# A minibinder interface with a HIT domain-containing protein

## The starting interface

The starting design is a 77-residue minibinder that lays two helices and a loop against a HIT domain-containing protein from the Terrabacteria group. All structures and binding outcomes described here are computed predictions, not experimental measurements.

Target sequence: MTCIFCTASKHAIIENERFYAIADKYPVTPGHLLLIPKAHRRDYFALTQEELQDLQALLQEGKAYLLETYRPDGFNIGFNCGEAAGQTVFHCHCHLIPRYQGDVEQPKGGVRGVIPNKQAY

Starting design: GPGKYAIRLARNNADDPEIAAQLAKEIVEGPMRLSPEDLIEILEIYLAARKGKFETEEQERIYRAAERKLAELKKQQ

Computed backbone of the complex, before any changes:
Amino acid sequence: MTCIFCTASKHAIIENERFYAIADKYPVTPGHLLLIPKAHRRDYFALTQEELQDLQALLQEGKAYLLETYRPDGFNIGFNCGEAAGQTVFHCHCHLIPRYQGDVEQPKGGVRGVIPNKQAY
Amino acid sequence: GPGKYAIRLARNNADDPEIAAQLAKEIVEGPMRLSPEDLIEILEIYLAARKGKFETEEQERIYRAAERKLAELKKQQ
């Protein structure tokens, strides 16, 4: 009842034994997916070896779906681990974010932009 | 093909007004790149599930745009 990701697998577009993928409710780009373990794991570092294998497999399926459906030009993949990194739901979720040429003016630096004034180098 | 996953997304999220509207918007305004047949199926799922269930003006706007898009796609068949 209190963890939205413990019961969200009914909304999955792809899934395997230990992980499922849903559309992010607040997408940063068209096609933004969340890949979520079915078991309640706090963050990426709590995943089991079998869960890590399933995550890798589901990322490949998600990438293929996005390439065929949206034809993005790139991807960012990431996790927020802990409040200091912006985690607000403490059930692990991997962001798969498709990127499109021109979707930001200066994309150089990529995930460095988690500290916005440090993205450029 | 990729249509089956997008159709599954539509079916599995038809009762979520925000996700359903977002998917429909991606069809109506781009960039979703599916066959007309797949787009028709997704829009029919969406329109059936969301008829009369608008929580915001944006949801209603998208619904009406989806009706027009569906009619357009069917004329091209």
């Amino acid at each position: 009842m209190t963890c939205i990701f413990c019961t969200a697998s009914k909304h999955a577009i792809i899934e395997n034994e230990r992980f499922y993928a849903i559309a992010d409710k607040y997408p940063v780009t068209p096609g933004h997916l969340l890949l979520i373990p079915k078991a309640h794991r706090r963050d990426y570092f709590a995943l089991t070896q079998e869960e890590l294998q399933d995550l890798q497999a589901l990322l490949q399926e998600g990438k293929a779906y996005l390439l065929e459906t949206y034809r993005p030009d790139g991807f960012n993949i990431g996790f927020n681990c802990g409040e200091a990194a912006g985690q607000t739901v403490f059930h692990c979720h991997c962001h798969l974010i498709p990127r499109y040429q021109g979707d930001v003016e200066q994309p150089k630096g990529g995930v460095r932009g988690v500290i916005p004034n440090k993205q450029a180098y | 093909g990729p249509g089956k996953y997008a159709i599954r997304l539509a079916r599995n999220n038809a009762d979520d007004p925000e996700i359903a509207a977002q998917l429909a918007k991606e069809i109506v305004e781009g960039p979703m790149r599916l066959s007309p047949e797949d787009l028709i199926e997704i829009l029919e799922i969406y329109l059936a599930a969301r008829k009369g269930k608008f929580e915001t003006e944006e949801q209603e706007r998208i619904y009406r745009a989806a009706e027009r898009k569906l009619a357009e796609l069917k004329k091209q068949q």

On binder helix 1, Y5 rests against target I14 and Y65, R8 and L9 meet target strand residue I13, and N12 and N13 hydrogen bond with target H11. Binder D16 and E18 form salt bridges with target K25. Along helix 2, binder I19 touches that same lysine, Q22 meets target P27, and E26 reaches target P30 and Y70. The following binder loop, P31 to L34, lies over target T69 and Y70.

Each variant is made from the incumbent, the best design so far, and is compared with it.

## The binder's helices

Scoring of A6→I against the target places it far below the incumbent in predicted binding. Binder A6, in helix 1, only grazes target Y65, and with isoleucine the binder can no longer be placed reliably. A larger, β-branched side chain may not fit here. Alanine stays.

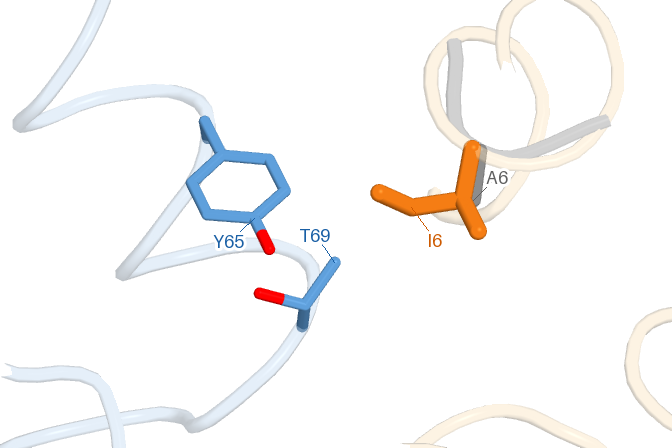
A6→I near target Y65 and T69, with the old binder laid onto the new pose, the old side chain in gray, the new one in orange and target residues in blue. Throughout, dashed lines are the polar contacts of just the one model drawn; the text counts only contacts that most of the models share.

The bottom line on E18→D is that predicted binding is essentially unaffected. Binder E18, in helix 2, lies against target K25 and forms a salt bridge with it, whereas the shorter aspartate hardly reaches it. This charge pair appears dispensable, perhaps because binder D16 engages the same lysine. The incumbent is unchanged.

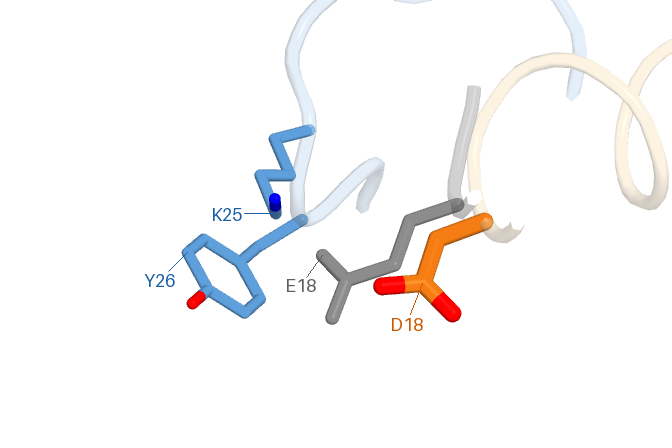
E18→D beside target K25 and Y26.

In silico, L9→I + N12→R should sharply lower affinity for the target. In the incumbent, binder L9 rests on target I13, while binder N12 hydrogen bonds with target H11 and the backbone of A12. The variant has no dependable docked arrangement, so its contacts cannot show which helix 1 mutation is responsible. Neither is kept.

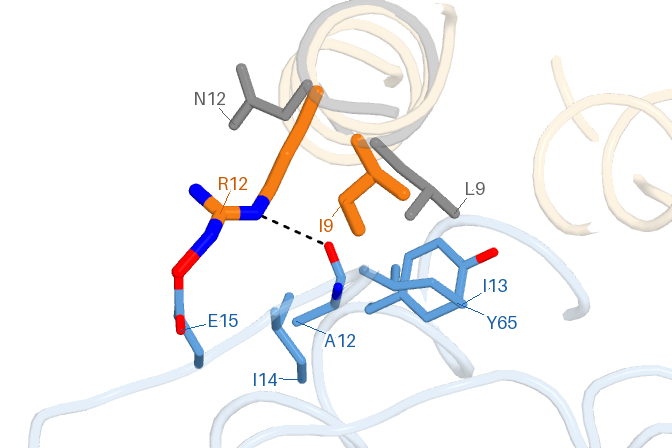
L9→I + N12→R near target A12, I13, I14, E15 and Y65, with the old binder laid onto the new pose.

## The patch around target P30 and Y70

Computed scoring places E26→W above the incumbent. Binder E26, in helix 2, touches target P30 and Y70 and hydrogen bonds to the tyrosine. Tryptophan gives up that bond but spans both residues and adds target P27, plausibly because its broad ring suits proline surfaces. Elsewhere, binder Y5 gains a hydrogen bond to target E61, binder N13 loses one to target H11, and binder E18 releases target K25. W26 is carried forward.

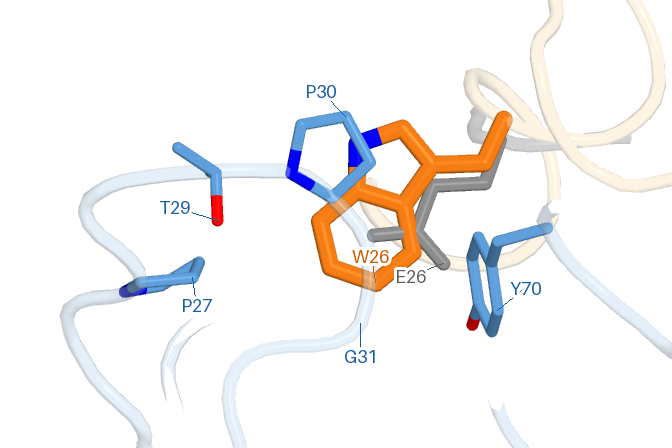
E26→W with target P27, P30, G31 and Y70.

For P31→V, the bottom line is improved predicted binding. Binder loop residue P31 sits against target P30 and Y100 in the incumbent, while valine only brushes target P30, T69 and Y70, so the local contacts do not explain the gain. Removing proline may let the loop settle differently: binder R33 now leans on target T69, and farther away binder N13 gains hydrogen bonds to target H11. V31 is kept.

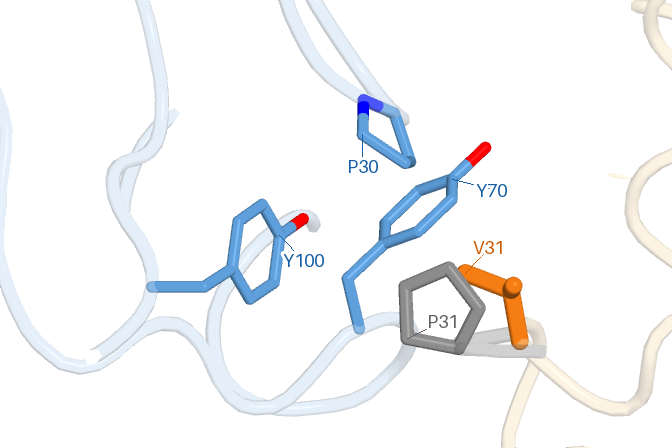
P31→V with target P30, Y70 and Y100.

In silico, the reversion W26→E should not appreciably alter affinity. Binder W26 covers target P27, P30, G31 and Y70, whereas glutamate touches only Y70 but hydrogen bonds to it. Binder R33 also loses its packing against target T69. With binder V31 present, the polar bond seems to be worth about as much as the broader cover. W26 remains.

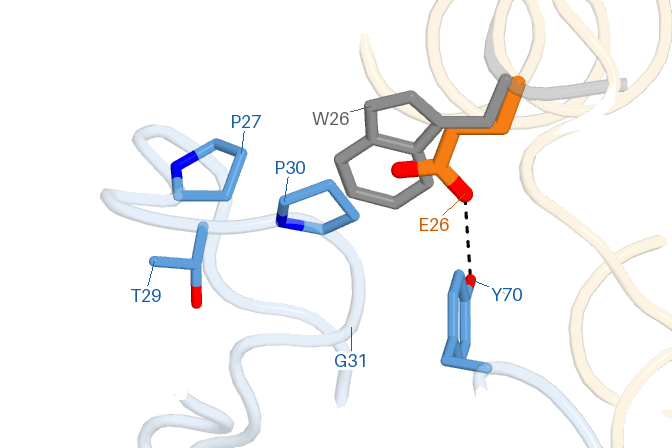
W26→E with target P27, P30, G31 and Y70.

Scoring of W26→Y + E29→Q puts predicted binding above that of the incumbent. The binder's new tyrosine keeps target P30 and Y70 but gives up P27 and G31, and position 29 makes no lasting target contact in either form. Binder L9 and I19 now reach target A23, and binder Q22 bonds to the backbone of target D24, although binder D16 loses its salt bridge. Better seating of the helices may explain the gain, which cannot be assigned to either mutation. Both are carried forward.

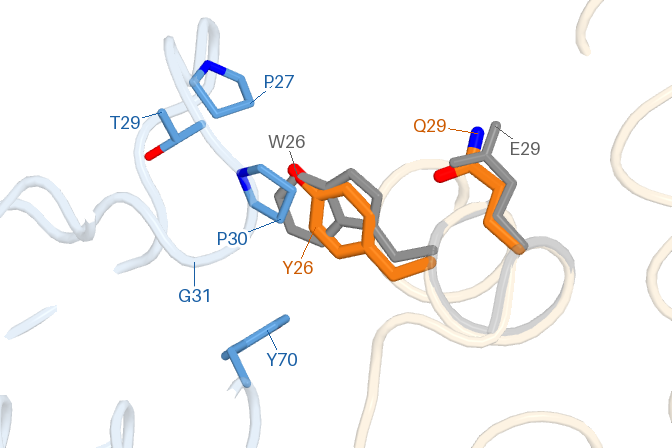
W26→Y + E29→Q with target P27, P30, G31 and Y70.

## The target strands and their flanks

The bottom line on L9→M is poorer predicted binding. Both side chains reach from helix 1 to target strand residues I13 and A23, and binder D16 even regains its salt bridge with target K25, so the contacts do not account for the loss. Leucine may fit this nonpolar spot more closely than flexible methionine. L9 stays.

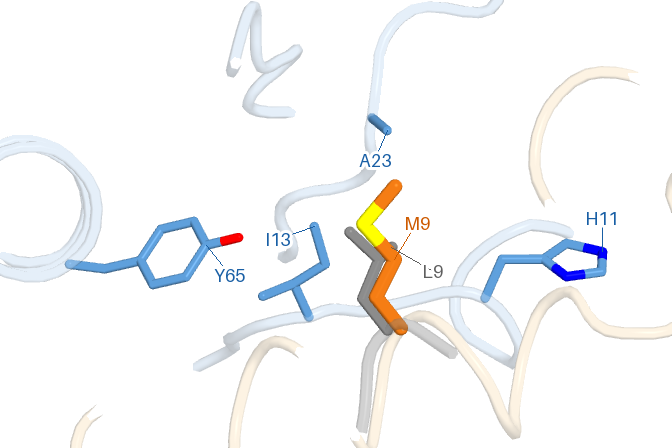
L9→M with target H11, I13, A23 and Y65.

In silico, N12→V + Q22→N + Y26→E + V31→Y should raise affinity. Binder V12 retains the packing and main-chain hydrogen bond with target H11 but loses the bond to target A12. Binder N22 stays against target P27 and bonds to the backbone of target K25 instead of D24. Binder E26 restores the hydrogen bond to target Y70, and Y31 lies against target P30 and Y70, which valine only skimmed.

Binder D16 also recovers its salt bridge, while N13 loses contacts with target H11 and I19 leaves target A23. An aromatic ring at 31 may complement a hydrogen bond from 26, but no single mutation is isolated. All four enter the incumbent.

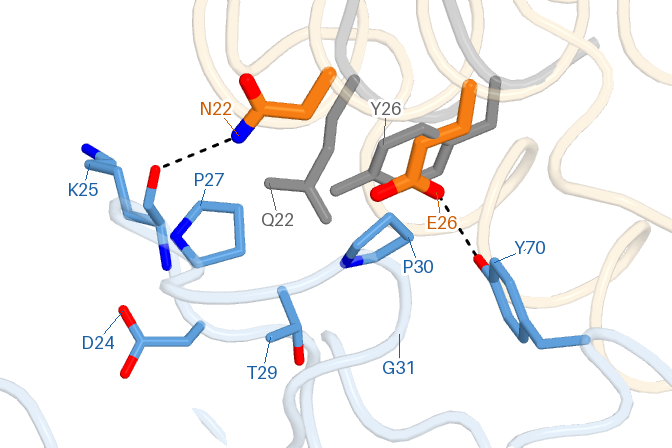
Q22→N + Y26→E with target D24, K25, P27, P30 and Y70.

Computed scoring places I19→K far below the incumbent. Binder I19, in helix 2, lies along target K25. Lysine keeps that contact and adds a hydrogen bond to the backbone of target A23, while binder R8 loses its bond to the backbone of target A12. A positive charge beside the target's lysine probably costs more than the new bond returns. I19 is retained.

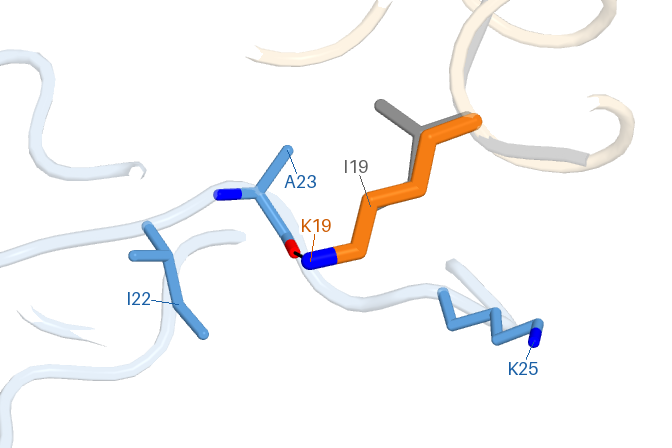
I19→K with target I22, A23 and K25.

For V12→N + Y31→P, the bottom line is much poorer predicted binding. Binder N12 regains its hydrogen bond to the backbone of target A12, and binder R8 and N13 also gain bonds to the target backbone. At binder position 31, proline keeps target P30 but exchanges target Y70 for Y100. Proline is the likelier cause, since replacing it alone helped earlier, though this variant does not separate the two. Both are discarded.

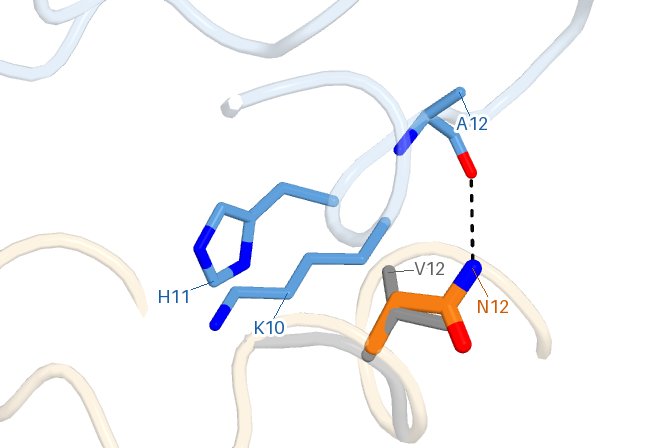
V12→N with target K10, H11 and A12.

In silico, P2→Y + N22→H should lower affinity. Near the binder's N terminus, P2 touches only target E68, while tyrosine also covers A64 and Y65 of the same target helix. Binder H22 reproduces the asparagine's contacts with target K25 and P27, and binder E26, Y31 and R33 gain contacts. The larger footprint leaves the decline unexplained, and the incumbent stands.

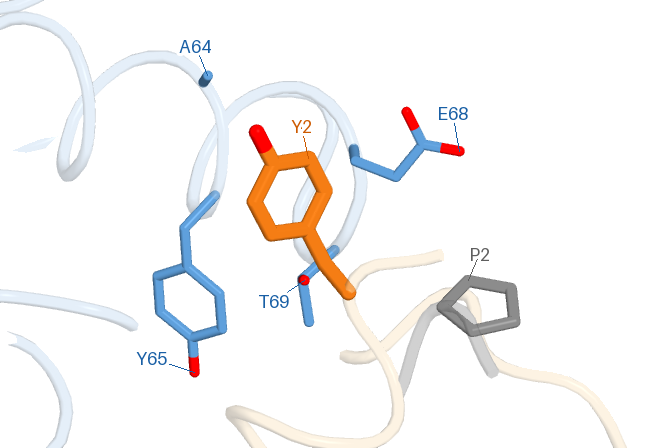
P2→Y with target A64, Y65, E68 and T69.

## Binder helix 1 and the loop after helix 2

Scoring of L9→F + V12→M + E18→F + M32→L leaves predicted binding far below that of the incumbent. Binder F9 still meets target I13 and A23, and L32 still meets target T69 and Y70. However, binder M12 only skims target K10 and H11, and both binder salt bridges to target K25 disappear. A bulky ring at 9 may displace helix 1, but the four effects cannot be separated. None is kept.

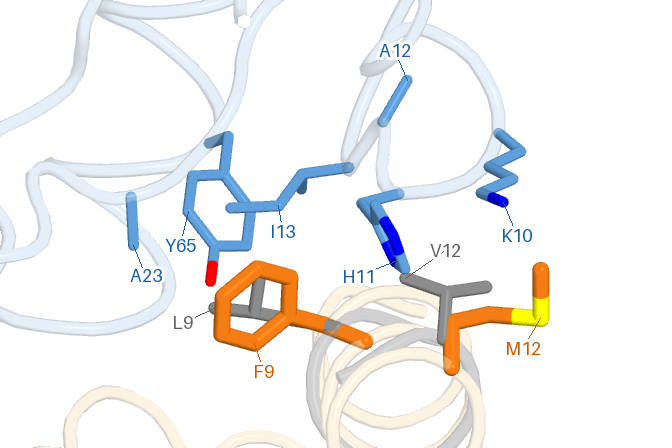
L9→F + V12→M with target K10, H11, I13 and A23.

The bottom line on L9→P is a large loss of predicted binding. Proline keeps target I13 but contacts target Y65 in place of A23. It lacks both leucine's reach and a backbone amide hydrogen, so it probably distorts helix 1. New contacts from binder Y5 to target E61 and from binder E26 to target G31 do not compensate. L9 stays.

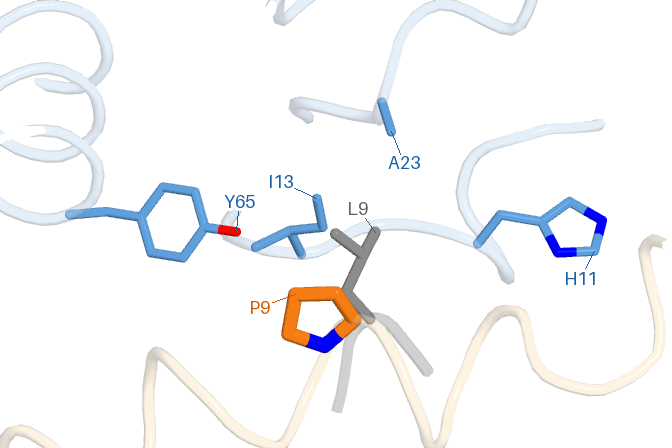
L9→P with target H11, I13, A23 and Y65.

In silico, R8→L + V12→T should weaken binding. Binder L8 still rests on target I13 but cannot supply arginine's hydrogen bond to the backbone of target A12. Binder T12 engages target H11 as valine does. The lost bond is a plausible cause, although threonine may contribute, and neither mutation is adopted.

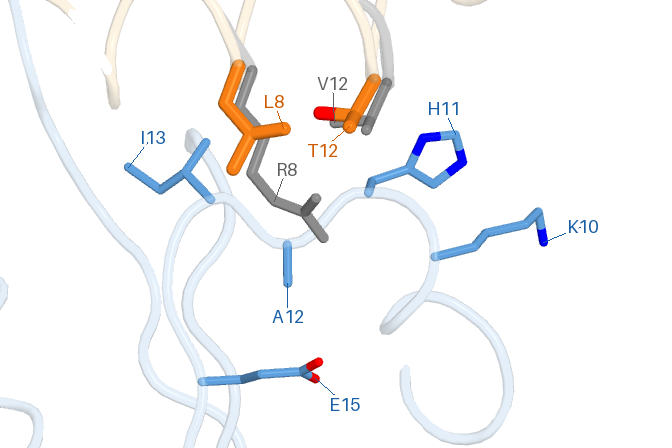
R8→L + V12→T with target H11, A12, I13 and E15.

Computed scoring places Y5→R about level with the incumbent. Arginine preserves the tyrosine's contacts with target I14 and Y65, adds target I13 and forms a salt bridge with target E61. The charge pair may merely offset the loss of an aromatic ring on a largely nonpolar surface. Binder Y5 remains.

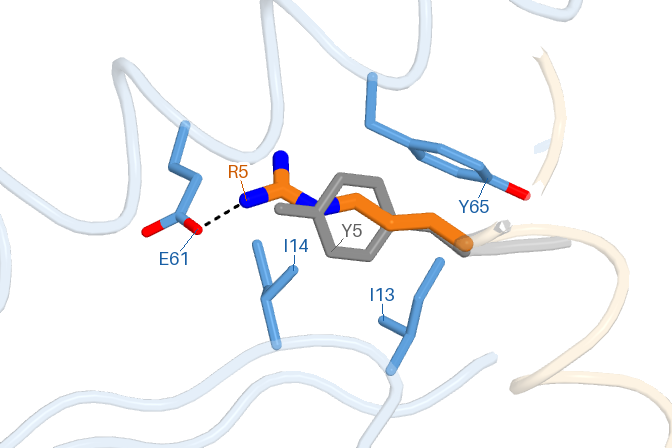
Y5→R with target I13, I14, E61 and Y65.

For R8→L + L9→Y, the bottom line is much poorer predicted binding. Binder L8 loses arginine's hold on the target, and Y9 touches target I13 but no longer A23. Binder V12 also leaves target H11, and binder N22 loses its bond to the backbone of target K25. Since L8 stayed in contact when paired with T12, the bulky tyrosine may be lifting the helix away. The incumbent is retained.

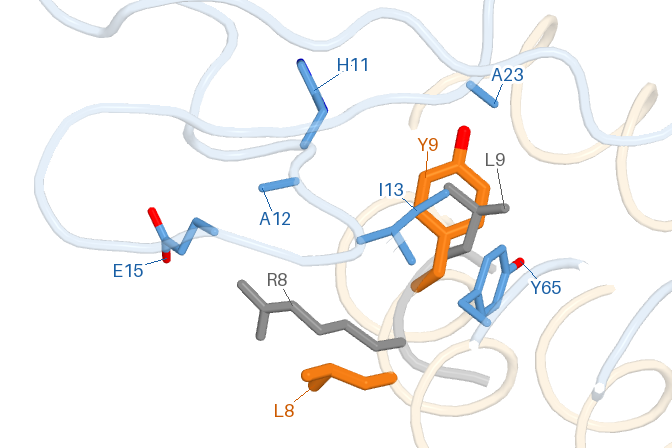
R8→L + L9→Y with target H11, A12, I13 and A23.

In silico, M32→E should greatly lower affinity. Binder loop residue M32 lies across target T69 and Y70. Glutamate stays against Y70 and hydrogen bonds to it, but loses T69. Placing a carboxylate where methionine was likely carries a desolvation cost that the bond cannot repay. M32 stays.

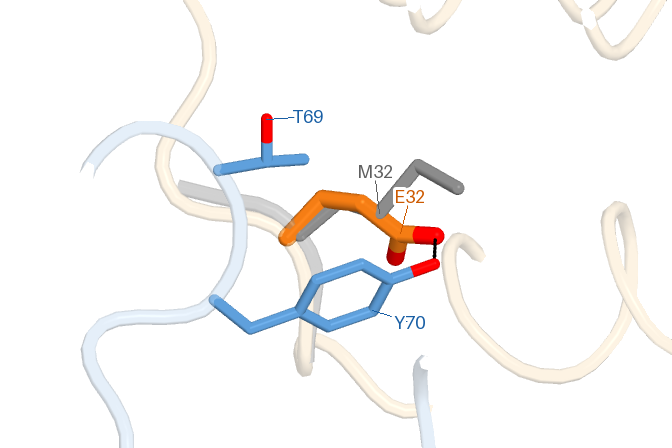
M32→E with target T69 and Y70.

Scoring of V12→R puts predicted binding above that of the incumbent. Binder R12 keeps the packing and main-chain hydrogen bond with target H11 and adds a bond to the backbone of target A12. Binder R8 shifts its bond from that backbone position to target I13, and binder N13 gains one to the backbone of target H11. This network may help, but asparagine at 12 supports the same bonds, so arginine's length or helix preference may also matter. R12 is kept, and the result points to L9→I as the likelier problem in their earlier pairing.

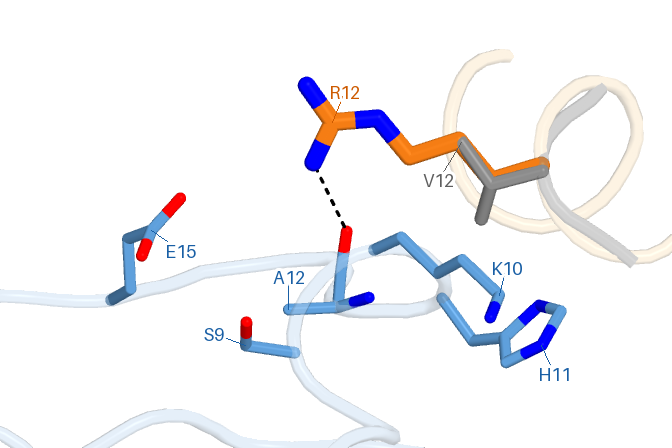
V12→R with target S9, K10, H11, A12 and E15.

## The resulting complex

Best design overall: GPGKYAIRLARRNADDPEIAANLAKEIVQGYMRLSPEDLIEILEIYLAARKGKFETEEQERIYRAAERKLAELKKQQ

This design differs from the start by N12→R + Q22→N + E29→Q + P31→Y. It is predicted to bind far better than the starting design, and its interface is modelled with confidence.

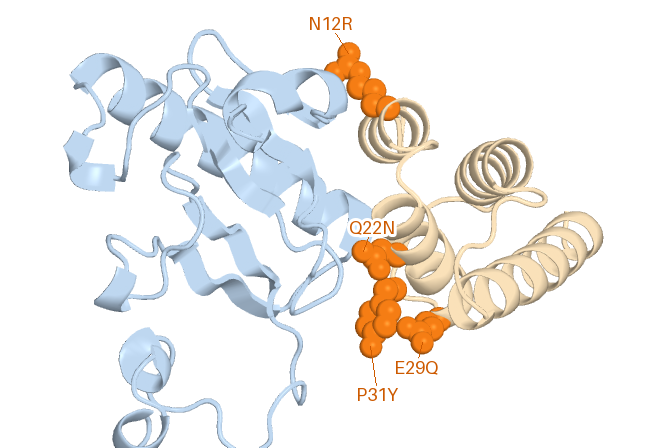
The whole final complex, with the target in pale blue, the binder in pale orange and side chains that differ from the start as orange spheres.

## What this target wants from a binder

The predictions favor closely fitted nonpolar side chains on the binder: a small alanine at 6, leucine at 9 against target I13 and A23, isoleucine at 19 along target K25, and methionine at 32 on target Y70. Around these they favor hydrogen bonds to the target backbone, from binder R8, R12 and N13 to target H11 through I13, and from binder N22 to target K25, although N22 is never tested alone.

At target P30 and Y70, the favored design pairs binder Y31 with E26, and aromatic residues also serve at 26. Binder R33 and L34 hold the adjoining loop against target T69. Binder position 5 accepts tyrosine or arginine, and position 18 either acidic residue.

The predictions disfavor β-branched bulk at binder position 6, every tested replacement of L9, lysine at 19, proline at 31 and glutamate at 32. Extra contacts alone are a poor guide, since an added hydrogen bond does not appear to make up for a charge placed at a nonpolar position.